Scientist: The target is a pectinesterase inhibitor domain-containing protein from Lupinus.

Target sequence: MAIKKGIEGQNYLLNLMKTNPSQAIHECATIDYNGSISSFKIAKVDLTQDPLSASYDAKIASDGPTKCEEAIKADNINDPTLFNMNKTILLLSDIASLAANKVGRF

Starting binder: NLLEQLVEDKLNAFAKSPPAKKILKLEDKLDDDDDDDDDDKKKLSKKINDLKEFQADMIIKKAKKIYKKLLKKS

In silico complex, binder last:
Amino acid sequence: MAIKKGIEGQNYLLNLMKTNPSQAIHECATIDYNGSISSFKIAKVDLTQDPLSASYDAKIASDGPTKCEEAIKADNINDPTLFNMNKTILLLSDIASLAANKVGRF
Amino acid sequence: NLLEQLVEDKLNAFAKSPPAKKILKLEDKLDDDDDDDDDDKKKLSKKINDLKEFQADMIIKKAKKIYKKLLKKS
């Protein structure tokens, strides 16, 4: 559901690594954002047939930006665009999870 | 599946919308407010959760409204 935003954030991180190659940014761009994108894809597949599973998978997508923010803070990286992208993905995880809970109520 | 795509479209539109930006600003305030009492933090957290719930409900209602219109025309 937020697959497009996850991919846009991953591409920003991949470009950022070209000018600021750190292990934290590398982890964010690969492991953390790939995990979030995969969780959103699974949530979309389950949305109508198994809304409870879709809600859970959308909530799990928040783990990626959470781990990314922890690694970035540990390395003392201050990139407001990256923080905003992480916060946007966290919001979309919450909204998608809540929305999935409402699909079965019609 | 058409409904799943409609929900995705509305989520993408929400991500760039003024209500989404408002929620993000409120979450920033919650994180920056370490010296406030617990009652103020609970009120702000409840406001954020209520806004999230309202937006999720609107996304589903909008997607289902369009979906029902398409079914009637087919």

Every structure here, like every gain, loss or tie in binding, is computed rather than measured.

The first round makes E4Q and L11I in binder helix 1. E4 touches target K44 and L47 and hydrogen-bonds to T48, while L11 lies against target M1, L92, I95 and A96. What's the predicted effect on binding?

Colleague: Neutral, so the start remains the working design. Q4 keeps those neighbours and hydrogen-bonds to T48 and the target backbone at K44 and V45. I11 reaches only M1 and A96. Both substitutes resemble the originals in size, which may explain the tolerance.

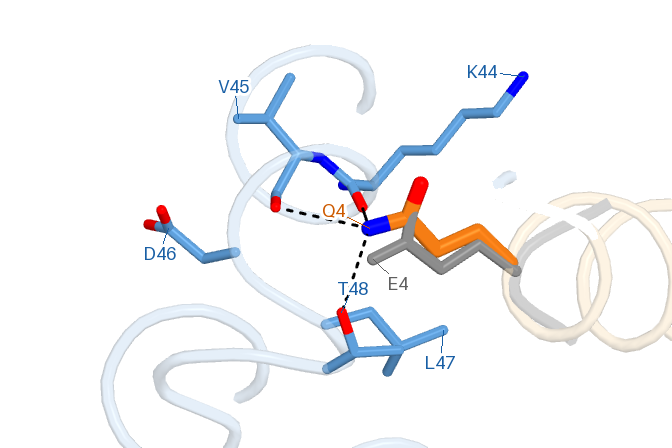
Binder E4Q beside target K44 to T48, with the old side chain gray, the new one orange and target residues blue. The close-ups each come from a single predicted structure, whose polar contacts are dashed; the text follows the consensus of the predictions, so the two can differ.

Scientist: Next are E53R and Q55R in helix 3. E53 forms a salt bridge with target K102, and Q55 has no regular partner. Would you keep this variant or drop it?

Colleague: Drop it; predicted binding suffers badly. The binder cannot be placed reliably, so the new contacts are unknown. Two bulky positive side chains may be too much here, but neither can be blamed separately.

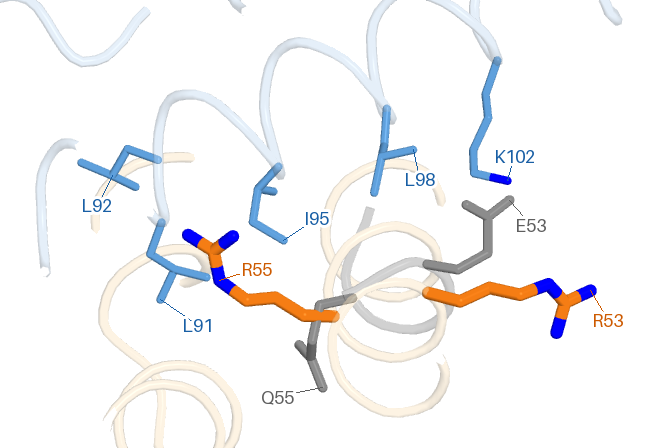
Binder Q55R and E53R, overlaid on the earlier pose, with target L91, L92, I95, L98 and K102.

Scientist: Binder E8 touches target M1 and pairs with K44, while A15 meets target K5 and L92. Does E8K with A15R sacrifice binding strength?

Colleague: Yes, much of the predicted strength goes, and no dependable complex emerges. Both mutations put positive charge near target lysines, so repulsion is plausible.

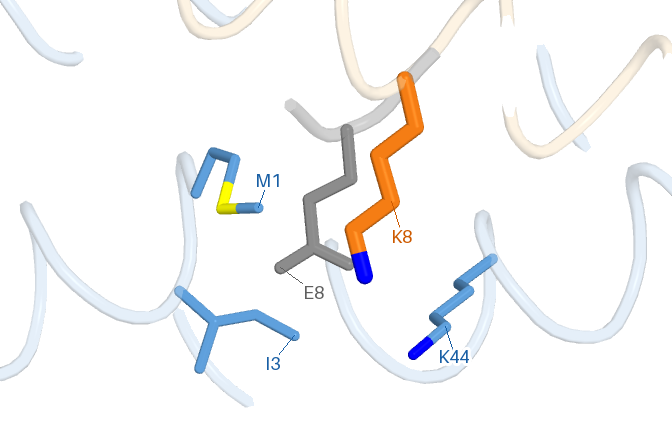
Binder E8K with target M1, I3 and K44.

Scientist: Take E4D and K64M. Binder E4 sits against target K44, L47 and T48, and K64 against target F106. What's the expected effect?

Colleague: Strongly negative, with no trustworthy arrangement to inspect. Aspartate may be too short for the hydrogen bonds glutamate makes, or the lysine's amino group may be missed.

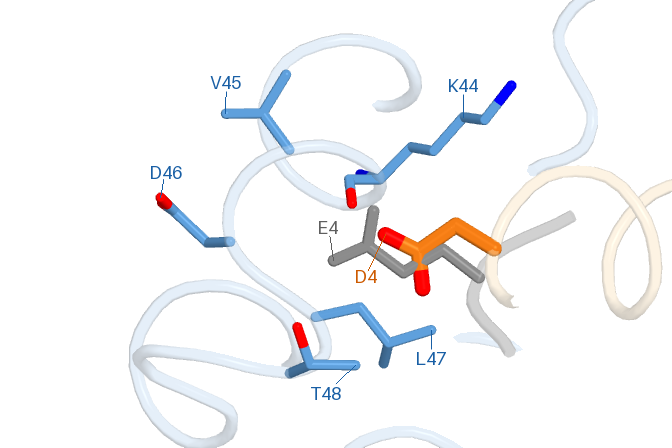
Binder E4D, superimposed on the earlier pose, with target K44 to T48.

Scientist: Binder L11 and F14 share target L92 and I95, and F14 also covers L91. Would you keep L11F with F14T?

Colleague: Drop it; computed binding falls steeply and the docking becomes uncertain. Phenylalanine might crowd position 11, while the small, polar threonine probably leaves the target's hydrophobic patch poorly covered.

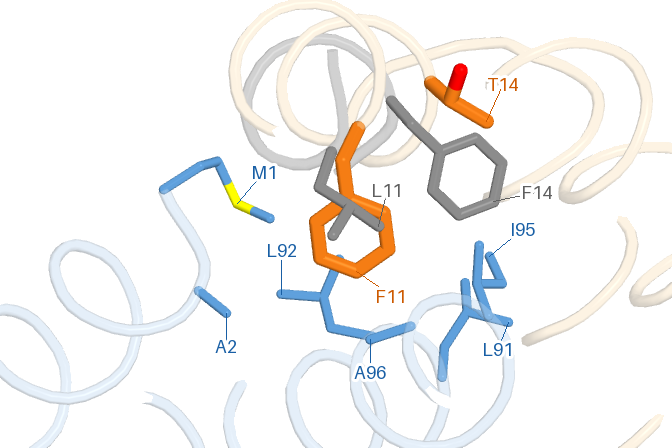
Binder L11F and F14T with target M1, A2, L91, L92, I95 and A96.

Scientist: E4K and E53L replace the glutamates beside target K44 and K102, respectively. Do they cost binding strength?

Colleague: Yes, the predicted cost is large, and the binder finds no convincing position. Lysine may repel K44, and leucine cannot form a salt bridge with K102, though their shares are unclear.

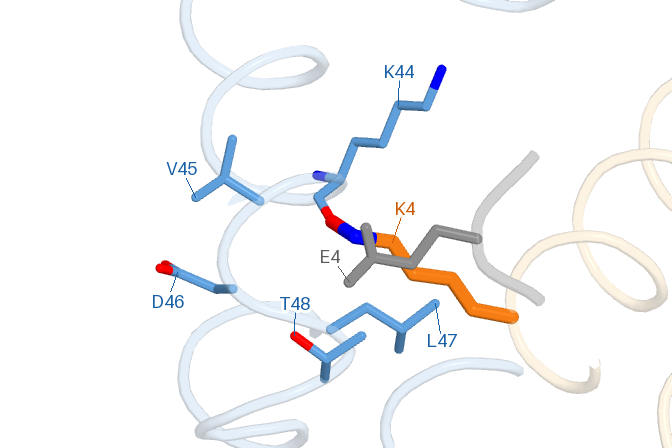
Binder E4K with target K44 to T48.

Scientist: Now E4Q comes with Q5D. Binder E4 hydrogen-bonds to target T48, and Q5 to target K44. What's the prediction?

Colleague: Positive, and this becomes the working design. Q4 rests against target K44 and L47 without the T48 bonds, while D5 forms a salt bridge with K44. Since E4Q is neutral alongside L11I, the new charge pair is the likelier cause, although Q5D is not tested alone.

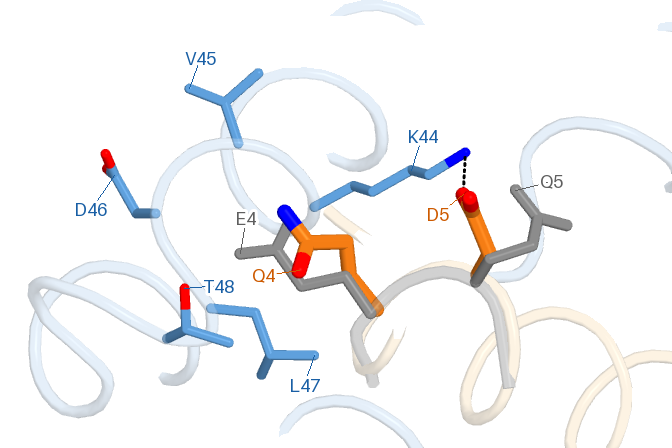
Binder E4Q and Q5D with target K44 to T48.

Scientist: On that background come D57E and I66Q in helix 3. D57 has a salt bridge with target K102, and I66 makes no lasting target contact. Keep or drop?

Colleague: Keep it; predicted binding improves greatly, so both join the working design. E57 loses the salt bridge but touches both K102 and F106, and binder K64 gains a hydrogen bond to the backbone of target V103. Glutamate's extra reach may help seat the target's tail, though an indirect contribution from Q66, still without a partner, remains possible.

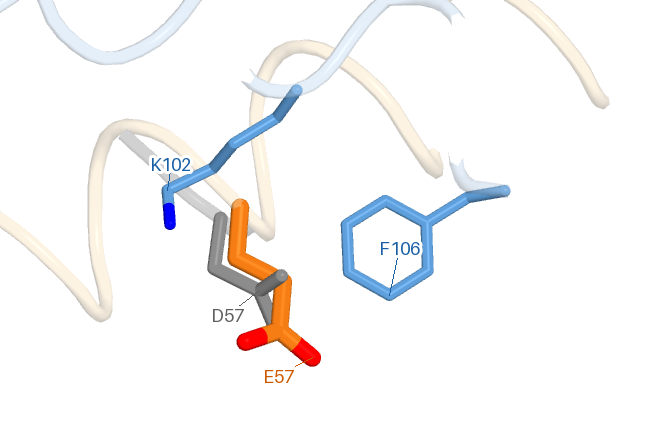
Binder D57E with target K102 and F106.

Scientist: Binder L3 leans on target T48. K64 lies against target F106 and hydrogen-bonds to the backbone there and at V103. Do L3I and K64F sacrifice strength?

Colleague: Yes, modelled strength drops sharply. I3 only grazes T48, and F64 touches F106 without the hydrogen bonds. Phenylalanine has no side-chain donor, which may loosen the target's tail, though weaker contact at position 3 could also count.

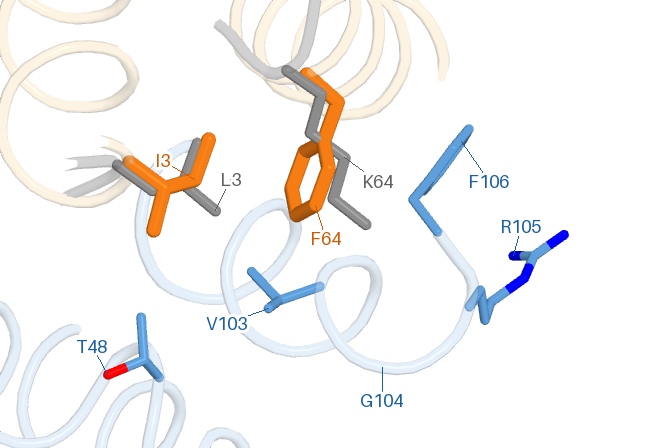
Binder K64F and L3I with target T48 and V103 to F106.

Scientist: What's the effect of E53D with A56D? Binder E53 touches target L98 and pairs with K102, and A56 nestles among target L98, A99 and K102.

Colleague: Very negative for predicted binding, with no reliable placement. I suspect A56D, because burying a charge against leucine and alanine means stripping away its water with little in return.

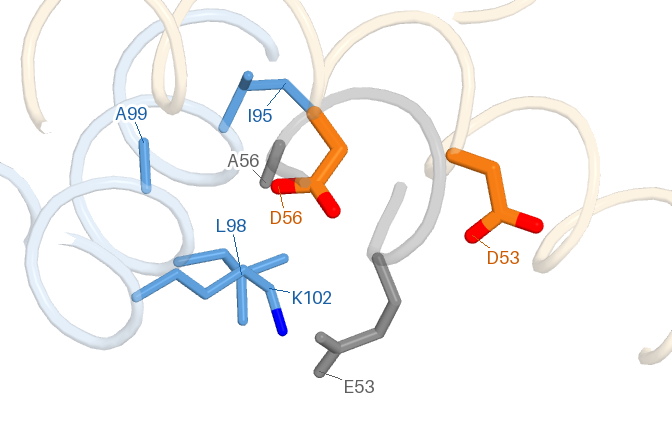
Binder A56D and E53D, overlaid on the earlier pose, with target I95, L98, A99 and K102.

Scientist: E53D now shortens that same K102 partner alongside K72A, at a binder position with no consistent target contact. Would you keep this one?

Colleague: Either way; predicted binding hardly shifts, and the working design stays. D53 keeps the salt bridge but loses target L98, while A72 gains no partner. That tolerance points to A56D as the trouble in the previous round.

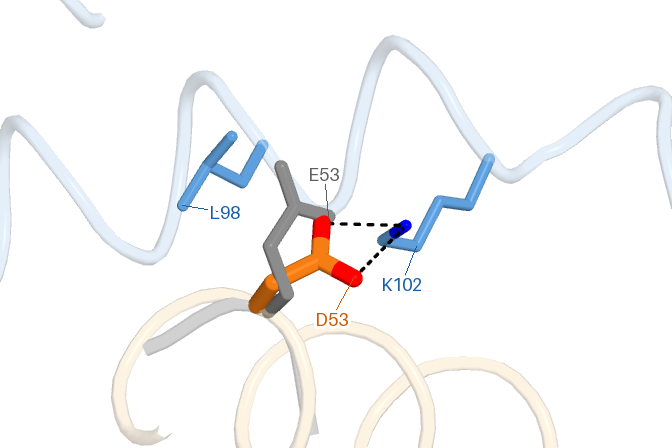
Binder E53D with target L98 and K102.

Scientist: Binder D5 pairs with target K44, and I23 in helix 2 touches target L91. Do D5M and I23L give up strength?

Colleague: Yes, a great deal, by prediction. L23 still meets L91, but M5 has no stable hold on the target. The lost salt bridge is the simplest explanation, though binder E57 and I60 also slip off target F106.

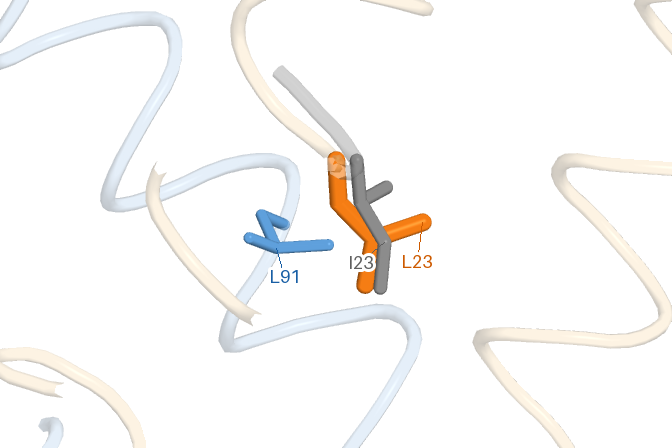
Binder I23L with target L91.

Scientist: L3F enlarges the residue on target T48, and A56V the one among target L98, A99 and K102. What's the computed effect?

Colleague: Negative. F3 adds target V103 and V56 adds target I95, yet binder E53 loses L98, and E57 no longer rests on K102 or F106. The added bulk may prop helix 3 away, so new contacts need not mean a better fit.

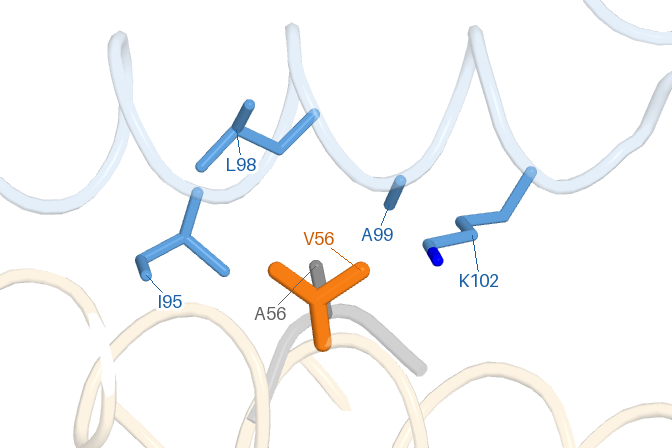
Binder A56V with target I95, L98, A99 and K102.

Scientist: Binder F14 covers target L91, L92 and I95, and L24 touches target K87 and L91. Would you keep F14W with L24E?

Colleague: Drop it; expected binding is far weaker. W14 loses L92, while E24 keeps L91, leaves K87 and hydrogen-bonds to target T88. The larger ring may fit poorly, and the new polar bond probably cannot replace leucine's hydrophobic cover.

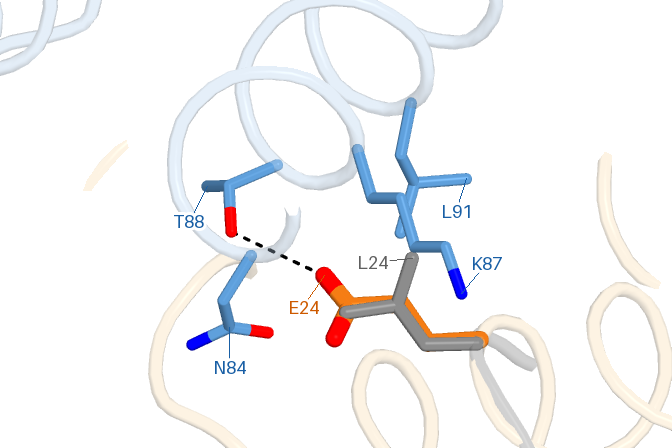
Binder L24E with target N84, K87, T88 and L91.

Scientist: Do L11M and F14V sacrifice strength? Binder L11 currently touches target M1, A2, L92 and I95, beside F14 on target L91, L92 and I95.

Colleague: Yes, the predicted loss is large. M11 retains most partners, trading A2 for A96, but V14 merely brushes I95. Losing the aromatic ring's broad surface is the likelier cause.

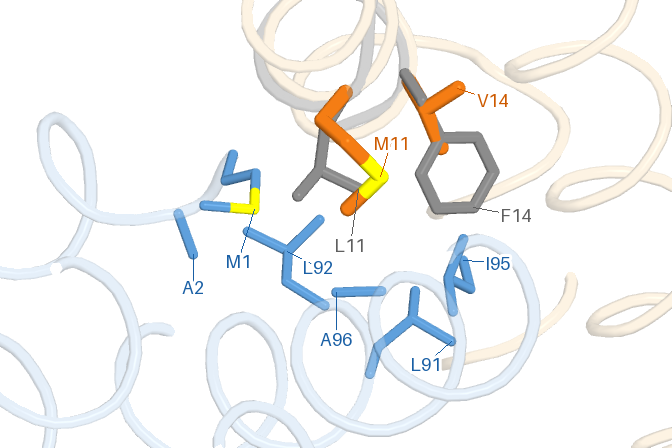
Binder L11M and F14V with target M1, A2, L91, L92, I95 and A96.

Scientist: E8D and E53R change the salt-bridge partners of target K44 and K102, respectively. What's the effect on modelled binding?

Colleague: Roughly neutral, so the working design stands. D8 keeps target M1 and K44 and adds hydrogen bonds to the backbone of target A2 and I3. R53 touches target L98 but loses the salt bridge. Either that bridge is dispensable or D8 compensates. This also casts some suspicion on Q55R in the second round.

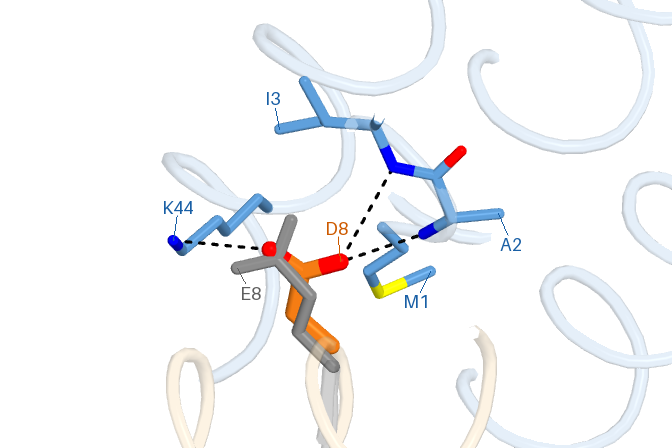
Binder E8D with target M1, A2, I3 and K44.

Scientist: Binder L24 lies on target K87 and L91, and E53 meets target L98 and K102. Keep or drop L24D with E53V?

Colleague: Drop it; predicted binding suffers severely, leaving no credible complex. Position 53 accepts other changes, so a short acid beside target L91 seems the larger problem, though valine may contribute.

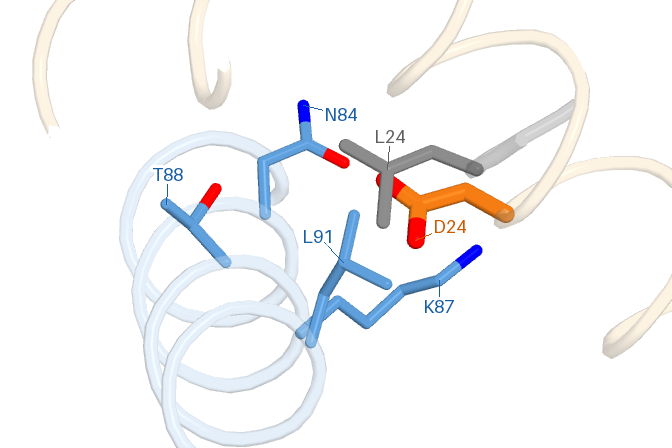
Binder L24D with target N84, K87, T88 and L91.

Scientist: Does E8D with L24A cost strength? The old glutamate meets target M1 and K44, and the leucine meets target K87 and L91.

Colleague: Yes, computed strength falls a long way. D8 keeps its salt bridge and hydrogen-bonds to the M1 backbone, but A24 loses L91 and scarcely reaches K87. Since E8D is tolerated alongside E53R, the missing leucine is probably responsible.

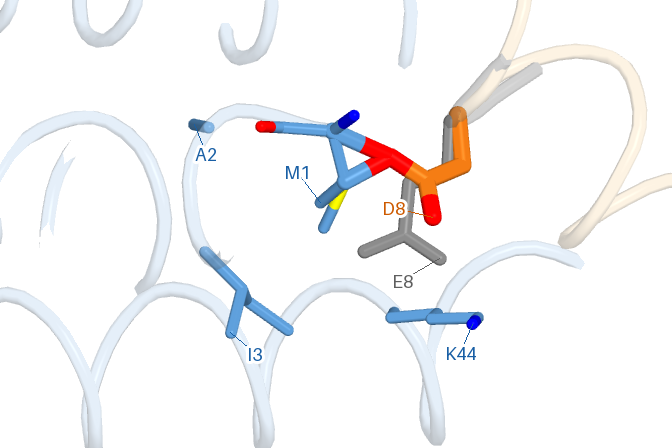
Binder E8D shown with target M1, A2, I3 and K44.

Scientist: Which design comes out best overall?

Colleague: The one carrying E4Q, Q5D, D57E and I66Q. It is predicted to bind far better than the start, with a confidently modelled interface.

Final binder: NLLQDLVEDKLNAFAKSPPAKKILKLEDKLDDDDDDDDDDKKKLSKKINDLKEFQAEMIIKKAKKQYKKLLKKS

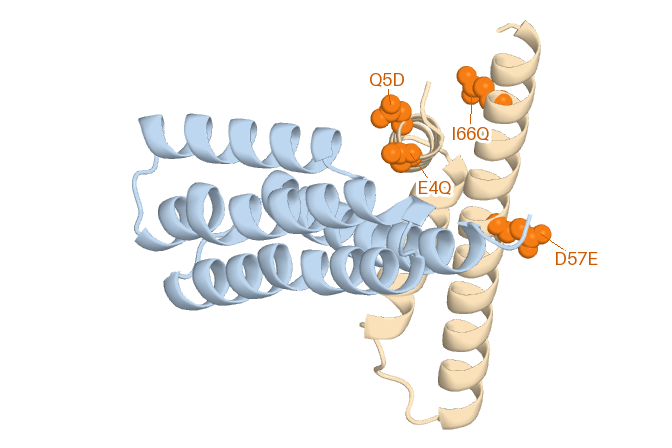
The whole final complex, with the target pale blue, the binder pale orange and side chains changed from the start as orange spheres.

Scientist: So what does this target want from a binder?

Colleague: The predictions favor hydrophobic cover over target L91, L92 and I95, supplied by binder L11, F14, I23 and L24. Phenylalanine at 14 and leucine at 24 look especially valuable, while 11 tolerates isoleucine. Position 56 appears best small and nonpolar against target L98 and A99.

Around that core, they favor acids at binder 5 and 8 for target K44, with glutamine suitable at 4. At the target's tail, they favor glutamate at 57 reaching F106 and lysine at 64 donating hydrogen bonds to the backbone. Position 53 is more forgiving.

They disfavor positive charge facing target K44, a charge at binder 56, shrinking 14 or 24, and acids at 24. Because the mutations come in pairs, each preference remains an inference.